Editing a nanobody against proteic killer suppression protein

The target is proteic killer suppression protein from Actinomycetes, or possibly one domain of it. The site is a mostly helical surface where small hydrophobic side chains lie beside acidic ones.

Target sequence: MRLRYSSRQLEKECTDERGMKRRRGALAAKLRLRVNALEVAESMTDLQAVDPLGKWHPLTADRAGRWAGRLSANWRLIVEPAGDEPGMVTALVIDIEDYH

Starting nanobody (VHH): EVQLVESGGGLVQAGESLRLSCAASGSIANVKGVGWYRQPPGKQREGVAAIVRGDDTLYAESVKGRFAISKANAKNTVYLQMNSLRPEDTAVYYCKVLRGDTSYWGQGTQVTVSS

Co-folded model of the target and the binder:
Amino acid sequence: MRLRYSSRQLEKECTDERGMKRRRGALAAKLRLRVNALEVAESMTDLQAVDPLGKWHPLTADRAGRWAGRLSANWRLIVEPAGDEPGMVTALVIDIEDYH
Amino acid sequence: EVQLVESGGGLVQAGESLRLSCAASGSIANVKGVGWYRQPPGKQREGVAAIVRGDDTLYAESVKGRFAISKANAKNTVYLQMNSLRPEDTAVYYCKVLRGDTSYWGQGTQVTVSS
Repeated sequence: MRLRYSSRQLEKECTDERGMKRRRGALAAKLRLRVNALEVAESMTDLQAVDPLGKWHPLTADRAGRWAGRLSANWRLIVEPAGDEPGMVTALVIDIEDYH
Repeated sequence: EVQLVESGGGLVQAGESLRLSCAASGSIANVKGVGWYRQPPGKQREGVAAIVRGDDTLYAESVKGRFAISKANAKNTVYLQMNSLRPEDTAVYYCKVLRGDTSYWGQGTQVTVSS
């Protein structure tokens, strides 16, 4: 999928290996893996199949339409697939957050 | 423009092995990913294995421990070693290369696993 980011800071964390490690420390290796899997996947269903360690799942209620991927026991990568461009699936990378 | 040609498919019995090859007409050294997909009879195409940036590998849970993806950049070739084949692995197998934002696909090779 083509990736877009909700902020410049988040983009740097997800695309710059040095910045990723500096800001996210122990999460950096998992973050790189999740981001690289998002790039190669054709859809969220494909992503679930090829990145099972990501434990990708849809969110519900006020977060319906968003998906969470695992970075650690408590930390998640939040994305929203966008289908507004024919022939190209895009995903908006929204946040890295503490998931309880 | 990248053309991809798969080979190595065939008819085998359960428990046997096959090695698929995918020859690319261009460099695969600096791509976002290379991978294998399969389409079982009457089902949607599904991801099987990929090599992503940093040479990390991804596998579908159903093939993990049985299949191994590799590539030879000098030969512009992607491989899928398939061990301990099962009837449910029966599918057309497709090679994919993601260069930039463009996915390139092969024409597919049939793998049939009989019980």

Numbering is sequential along each chain, not an antibody scheme. All structures and binding effects here are computed, not measured.

At the start, the binder's CDR2 lies along the target helix carrying L33, N36, A37, E39 and V40. CDR3 reaches target V40, E42 and R2, while framework residues Y37 and W105 also pack against target E42.

1. The first design makes the edit L98N in CDR3, and predicted affinity rises. Both leucine and asparagine pack against target V40, so the contacts don't explain the gain. A small polar side chain may suit a spot so close to the target's E39 and E42. N98 is carried forward.

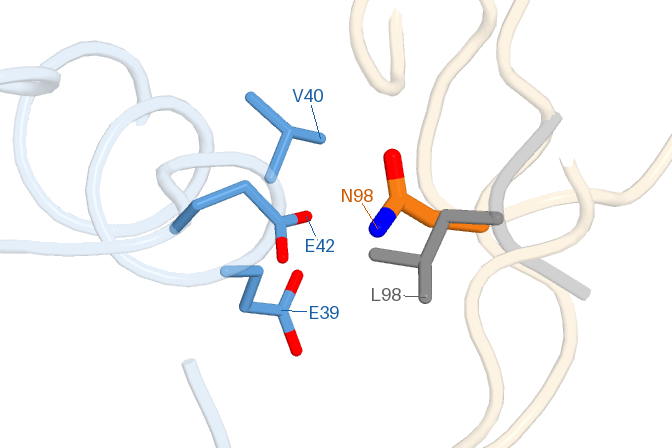
L98N near target E39, V40 and E42, with the old side chain gray, the new one orange and target residues blue, as in the other close-ups. Only one of the repeated predictions is pictured each time, with dashes for its possible hydrogen bonds; the description keeps to bonds found in a majority of the models.

2. N98L with S103N, both in CDR3, scores below the best design so far. Leucine still touches target V40, and asparagine keeps serine's hydrogen bond to target E42. Undoing the first edit probably contributes to the loss, which leaves the effect of S103N unclear.

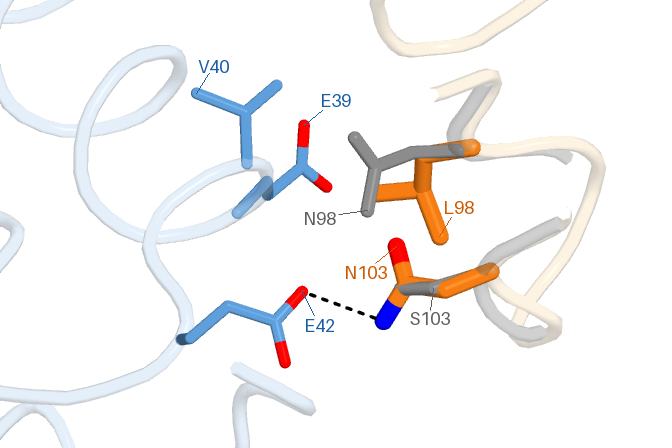
N98L and S103N beside target E39, V40 and E42.

3. With G33A in CDR1 and R53K in CDR2, predicted affinity falls sharply. The model no longer places the binder reliably. Binder G33 only grazes target V40, while R53 packs on target N36, hydrogen-bonds to it through the backbone and forms a salt bridge with E39. Lysine keeps the charge but has less reach, and alanine adds a methyl where room may be scarce. Either could be responsible.

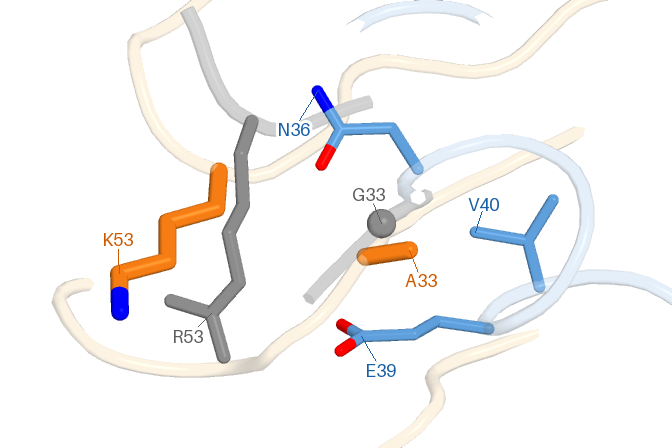
R53K and G33A near target N36, E39 and V40.

4. Combining N98I and S103Y makes binding less likely, by the model. Isoleucine keeps the contact with target V40. Tyrosine gives up the hydrogen bond to target E42, instead packing on E42 and M88 and hydrogen-bonding to the backbone of M1 and A41. That broader reach does not make the pair an improvement.

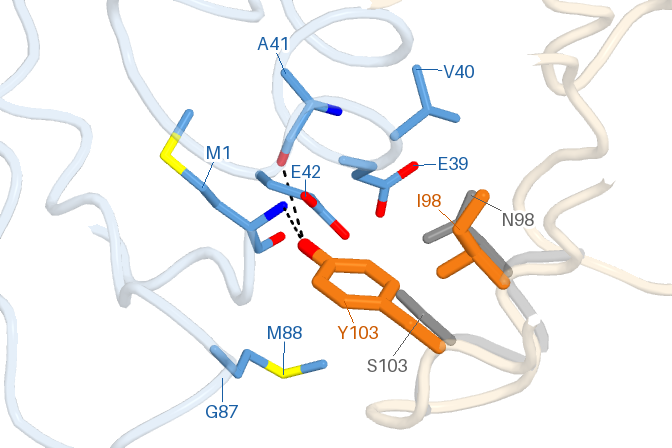
S103Y and N98I with target M1, V40, A41, E42 and M88.

5. N98H alone lowers predicted affinity. Histidine packs on target V40 just as asparagine does, so the contacts offer no clear reason. Polarity alone is evidently not enough, and the ring may be a poorer fit than the compact amide.

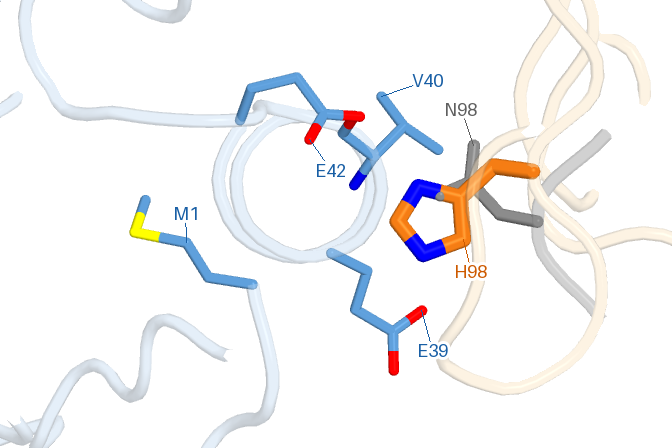
N98H beside target E39, V40 and E42.

6. Next, V52L in CDR2 is paired with S103Y, and the design scores below the best so far. Leucine keeps valine's packing on target N36 and V40, and tyrosine again swaps the E42 hydrogen bond for contacts around target M1, A41 and M88. New contacts appear elsewhere, including a salt bridge from binder K96 to target D46, but they don't account for the decline. Both designs with Y103 fare worse, though neither isolates it.

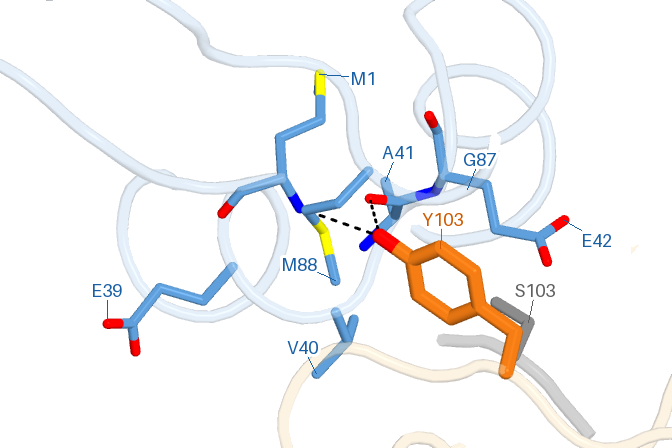
S103Y near target M1, A41, E42 and M88, with the old binder laid onto the new pose.

7. D56P in CDR2 leaves the nanobody much less likely to bind, by the model. The aspartate forms a salt bridge with target R32 and packs on L33, whereas the proline version has no dependable pose. Proline removes both the charge and a backbone NH, and it restricts the loop's shape, so the damage could be electrostatic or structural.

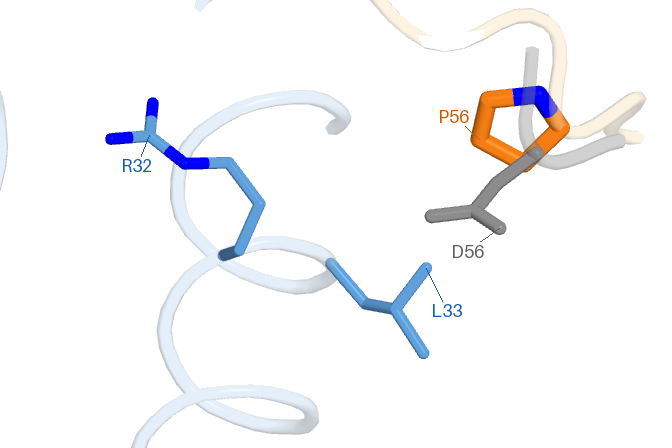
D56P next to target R32 and L33.

8. The edits L58I in CDR2 and D101P in CDR3 bring a steep fall in predicted affinity. Binder L58 packs on target L33 and A37, and D101 only brushes target R2. With both replaced, the pose is uncertain. Branching near the backbone at 58 or a stiffer CDR3 might be the cause, and this design cannot separate them.

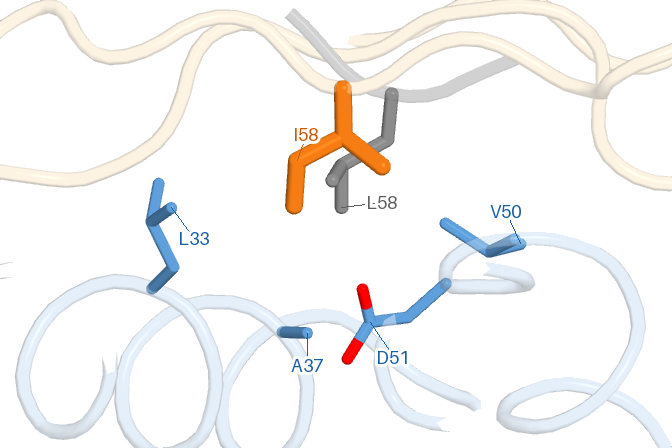
L58I near target L33, A37, V50 and D51.

9. R53V together with N98I scores far below the best design so far. No convincing pose emerges. Valine cannot reproduce arginine's salt bridge with target E39, and isoleucine replaces the favored asparagine against target V40. N98I still allows a pose in design 4, which points toward R53V without proving it.

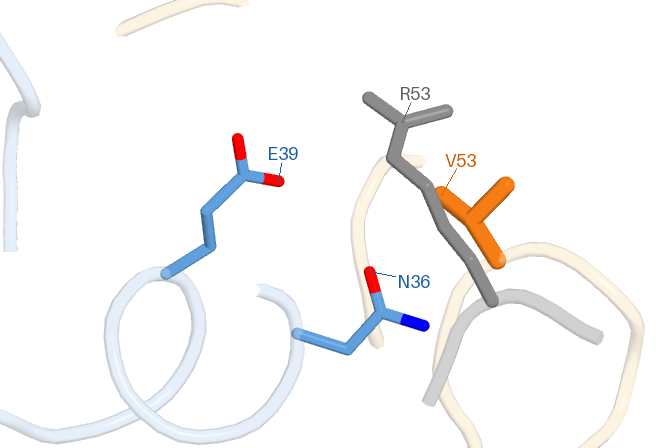
R53V beside target N36 and E39.

10. When V52L is paired with S103R, predicted affinity rises. Leucine adds target A37 to the packing on N36 and V40, and arginine replaces serine's hydrogen bond to target E42 with packing and a salt bridge. Elsewhere, binder K32 pairs with target E39, L58 reaches target V50 and E61 touches target P52. This differs from design 6 only at position 103, so arginine beats tyrosine there, plausibly by complementing the glutamate's charge. Leucine's own share is unknown. Both edits are carried forward.

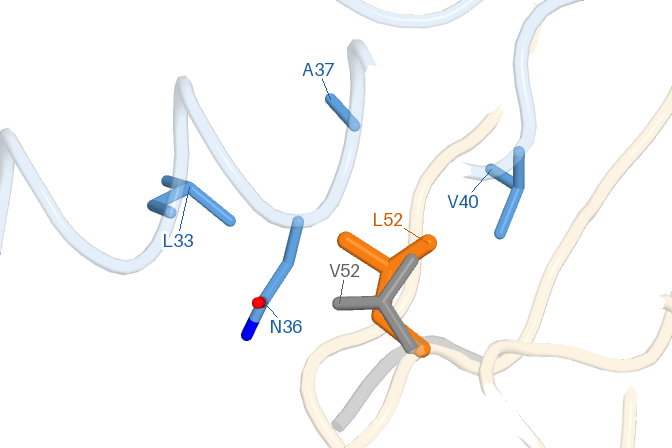
V52L against target L33, N36, A37 and V40.

11. K32R in the binder's CDR1 leaves predicted affinity about the same. Arginine still packs on target E39 but loses lysine's salt bridge to it. That bridge may add little, perhaps because a positive charge remains nearby. K32 stays.

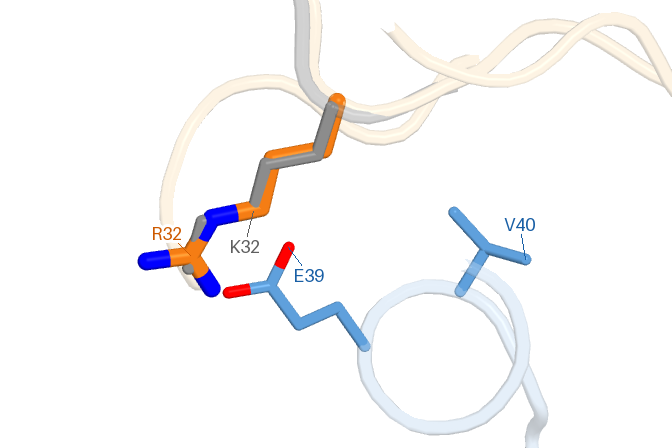
Binder edit K32R near target E39 and V40.

12. With L58P, the model finds binding less likely. Leucine spans target A37 and V50, but proline reaches only V50, and binder E61 loses touch with target P52. The shorter side chain seems unable to bridge this hydrophobic patch.

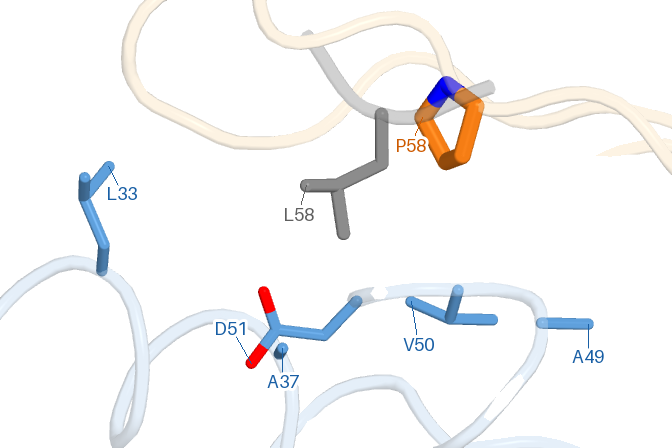
L58P near target A37, V50 and D51.

13. L58V scores far below the best design so far. Like proline, valine keeps target V50 and loses A37, and the contact between binder E61 and target P52 disappears. Both results suggest that leucine's reach matters, though the contacts don't explain why valine does worse.

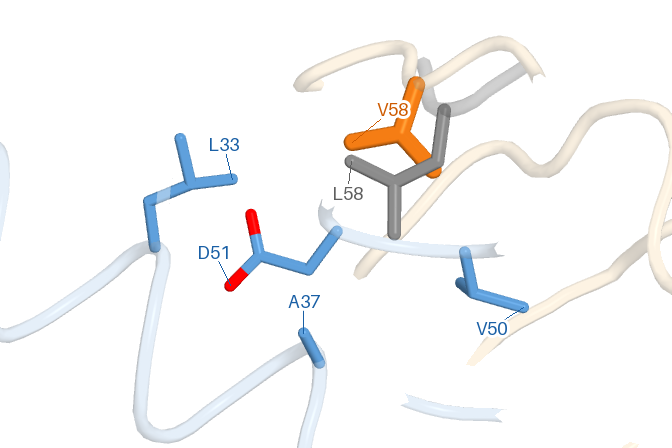
L58V near target A37, V50 and D51.

14. Predicted affinity drops heavily with R103D. Arginine packs on target E42 and pairs with its charge, while the aspartate version cannot be placed with confidence. Putting a carboxylate beside that glutamate probably turns attraction into repulsion.

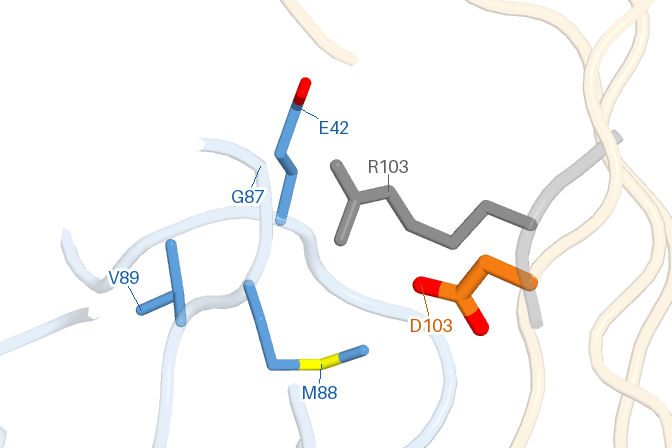
R103D beside target E42, G87 and M88.

15. G33S plus L52I is much less likely to bind, by the model. The pose again becomes unreliable. Binder G33 lies just at the edge of target V40, and L52 covers target N36, A37 and V40. Serine may crowd the first spot, or isoleucine's shape may not suit the second. Both designs that replace G33 fare badly, but each carries another edit.

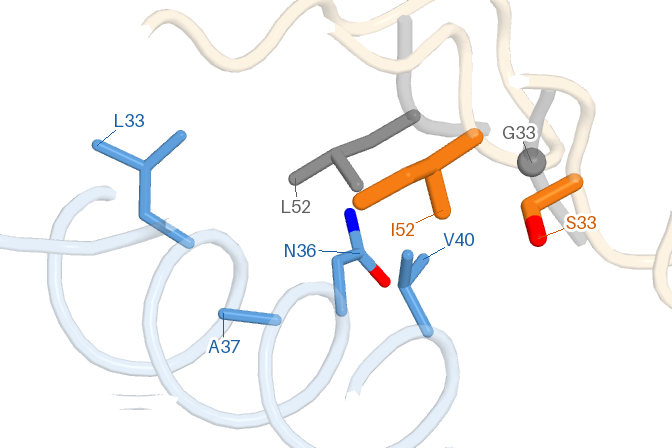
L52I and G33S near target N36, A37 and V40.

16. Making L52W and D101V together sends predicted affinity far down. The model settles on no trustworthy pose. Tryptophan may be too bulky for leucine's place against target N36, A37 and V40. Valine, meanwhile, cannot make the salt bridge that D101 forms with target R2 in the best design so far. Neither edit is tested alone.

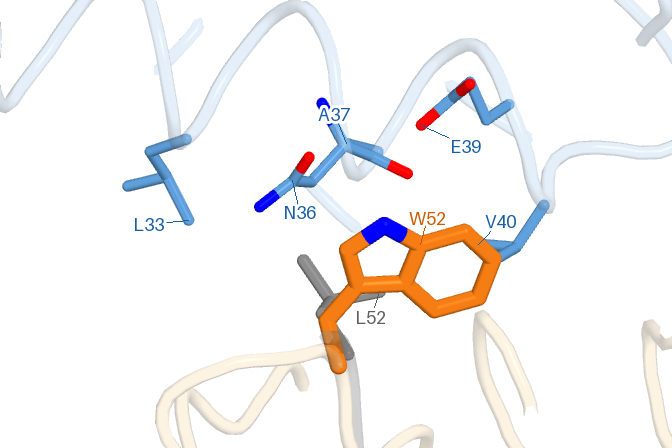
L52W near target N36, A37 and V40, with the variant laid onto the earlier design's pose.

17. N98T with R103D scores far below the best design so far. Threonine only skims target E39 and V40, where asparagine packs on V40. Aspartate loses arginine's hold on target E42 and finds no lasting partner, and binder E61 leaves target P52. R103D causes a large loss by itself in design 14, so little can be concluded about threonine.

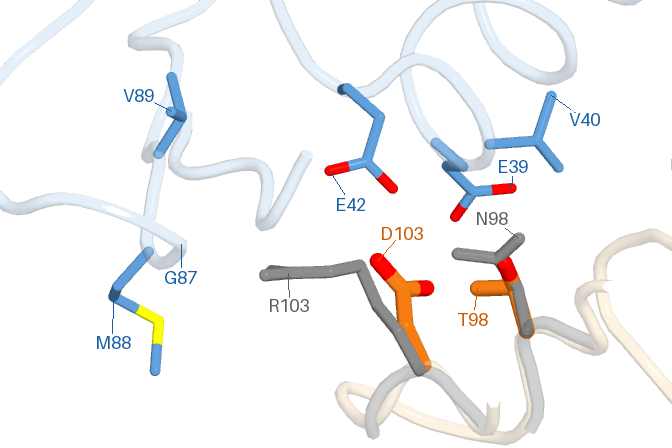
R103D and N98T near target E39, V40 and E42.

18. Y59G in CDR2 raises predicted affinity. Tyrosine makes only glancing contact with target A49, V50 and P52, whereas glycine forms a backbone-to-backbone hydrogen bond with V50. Binder L58 also gains packing on target D51, although E61 loses target P52. Removing the ring may let the two backbones approach more closely. G59 is kept.

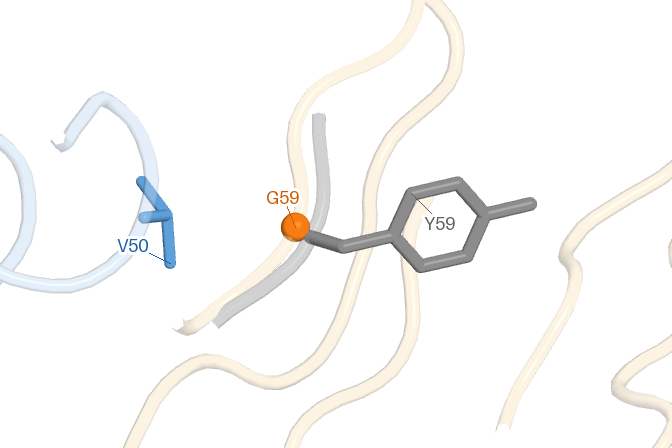
Y59G next to target V50.

Design 18 is the best overall, carrying V52L, Y59G, L98N and S103R. Its modelled interface is confident, and its predicted affinity is far above that of the starting nanobody.

Final sequence: EVQLVESGGGLVQAGESLRLSCAASGSIANVKGVGWYRQPPGKQREGVAAILRGDDTLGAESVKGRFAISKANAKNTVYLQMNSLRPEDTAVYYCKVNRGDTRYWGQGTQVTVSS

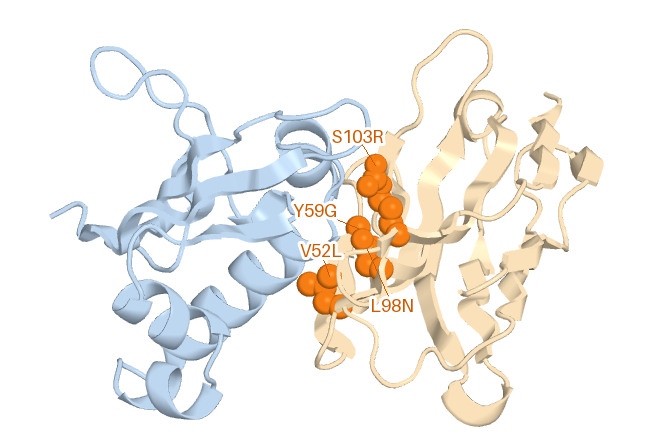
The final complex, with the target pale blue, the binder pale orange and side chains that differ from the start shown as orange spheres.

The predictions favor a binder that meets the target's glutamates with positive charge. Binder R103 and K96 pair with target E42, with Y37 and W105 packing alongside, and R103 also hydrogen-bonds to the backbone of target G87. Binder R53 and K32 pair with target E39, though arginine does about as well at 32.

For the hydrophobic surface, the model favors medium-sized aliphatic side chains: L52 over target N36, A37 and V40, and L58 across target A37, V50 and D51. It prefers asparagine to leucine or histidine at binder 98, against target V40, and glycine to tyrosine at 59, where the backbone meets target V50.

The clearest things to avoid, by these predictions, are aspartate at binder 103, proline at 56 and a shorter side chain at 58. Replacing G33, R53 or D101, or putting isoleucine or tryptophan at 52, also looks risky, but that evidence comes only from paired edits.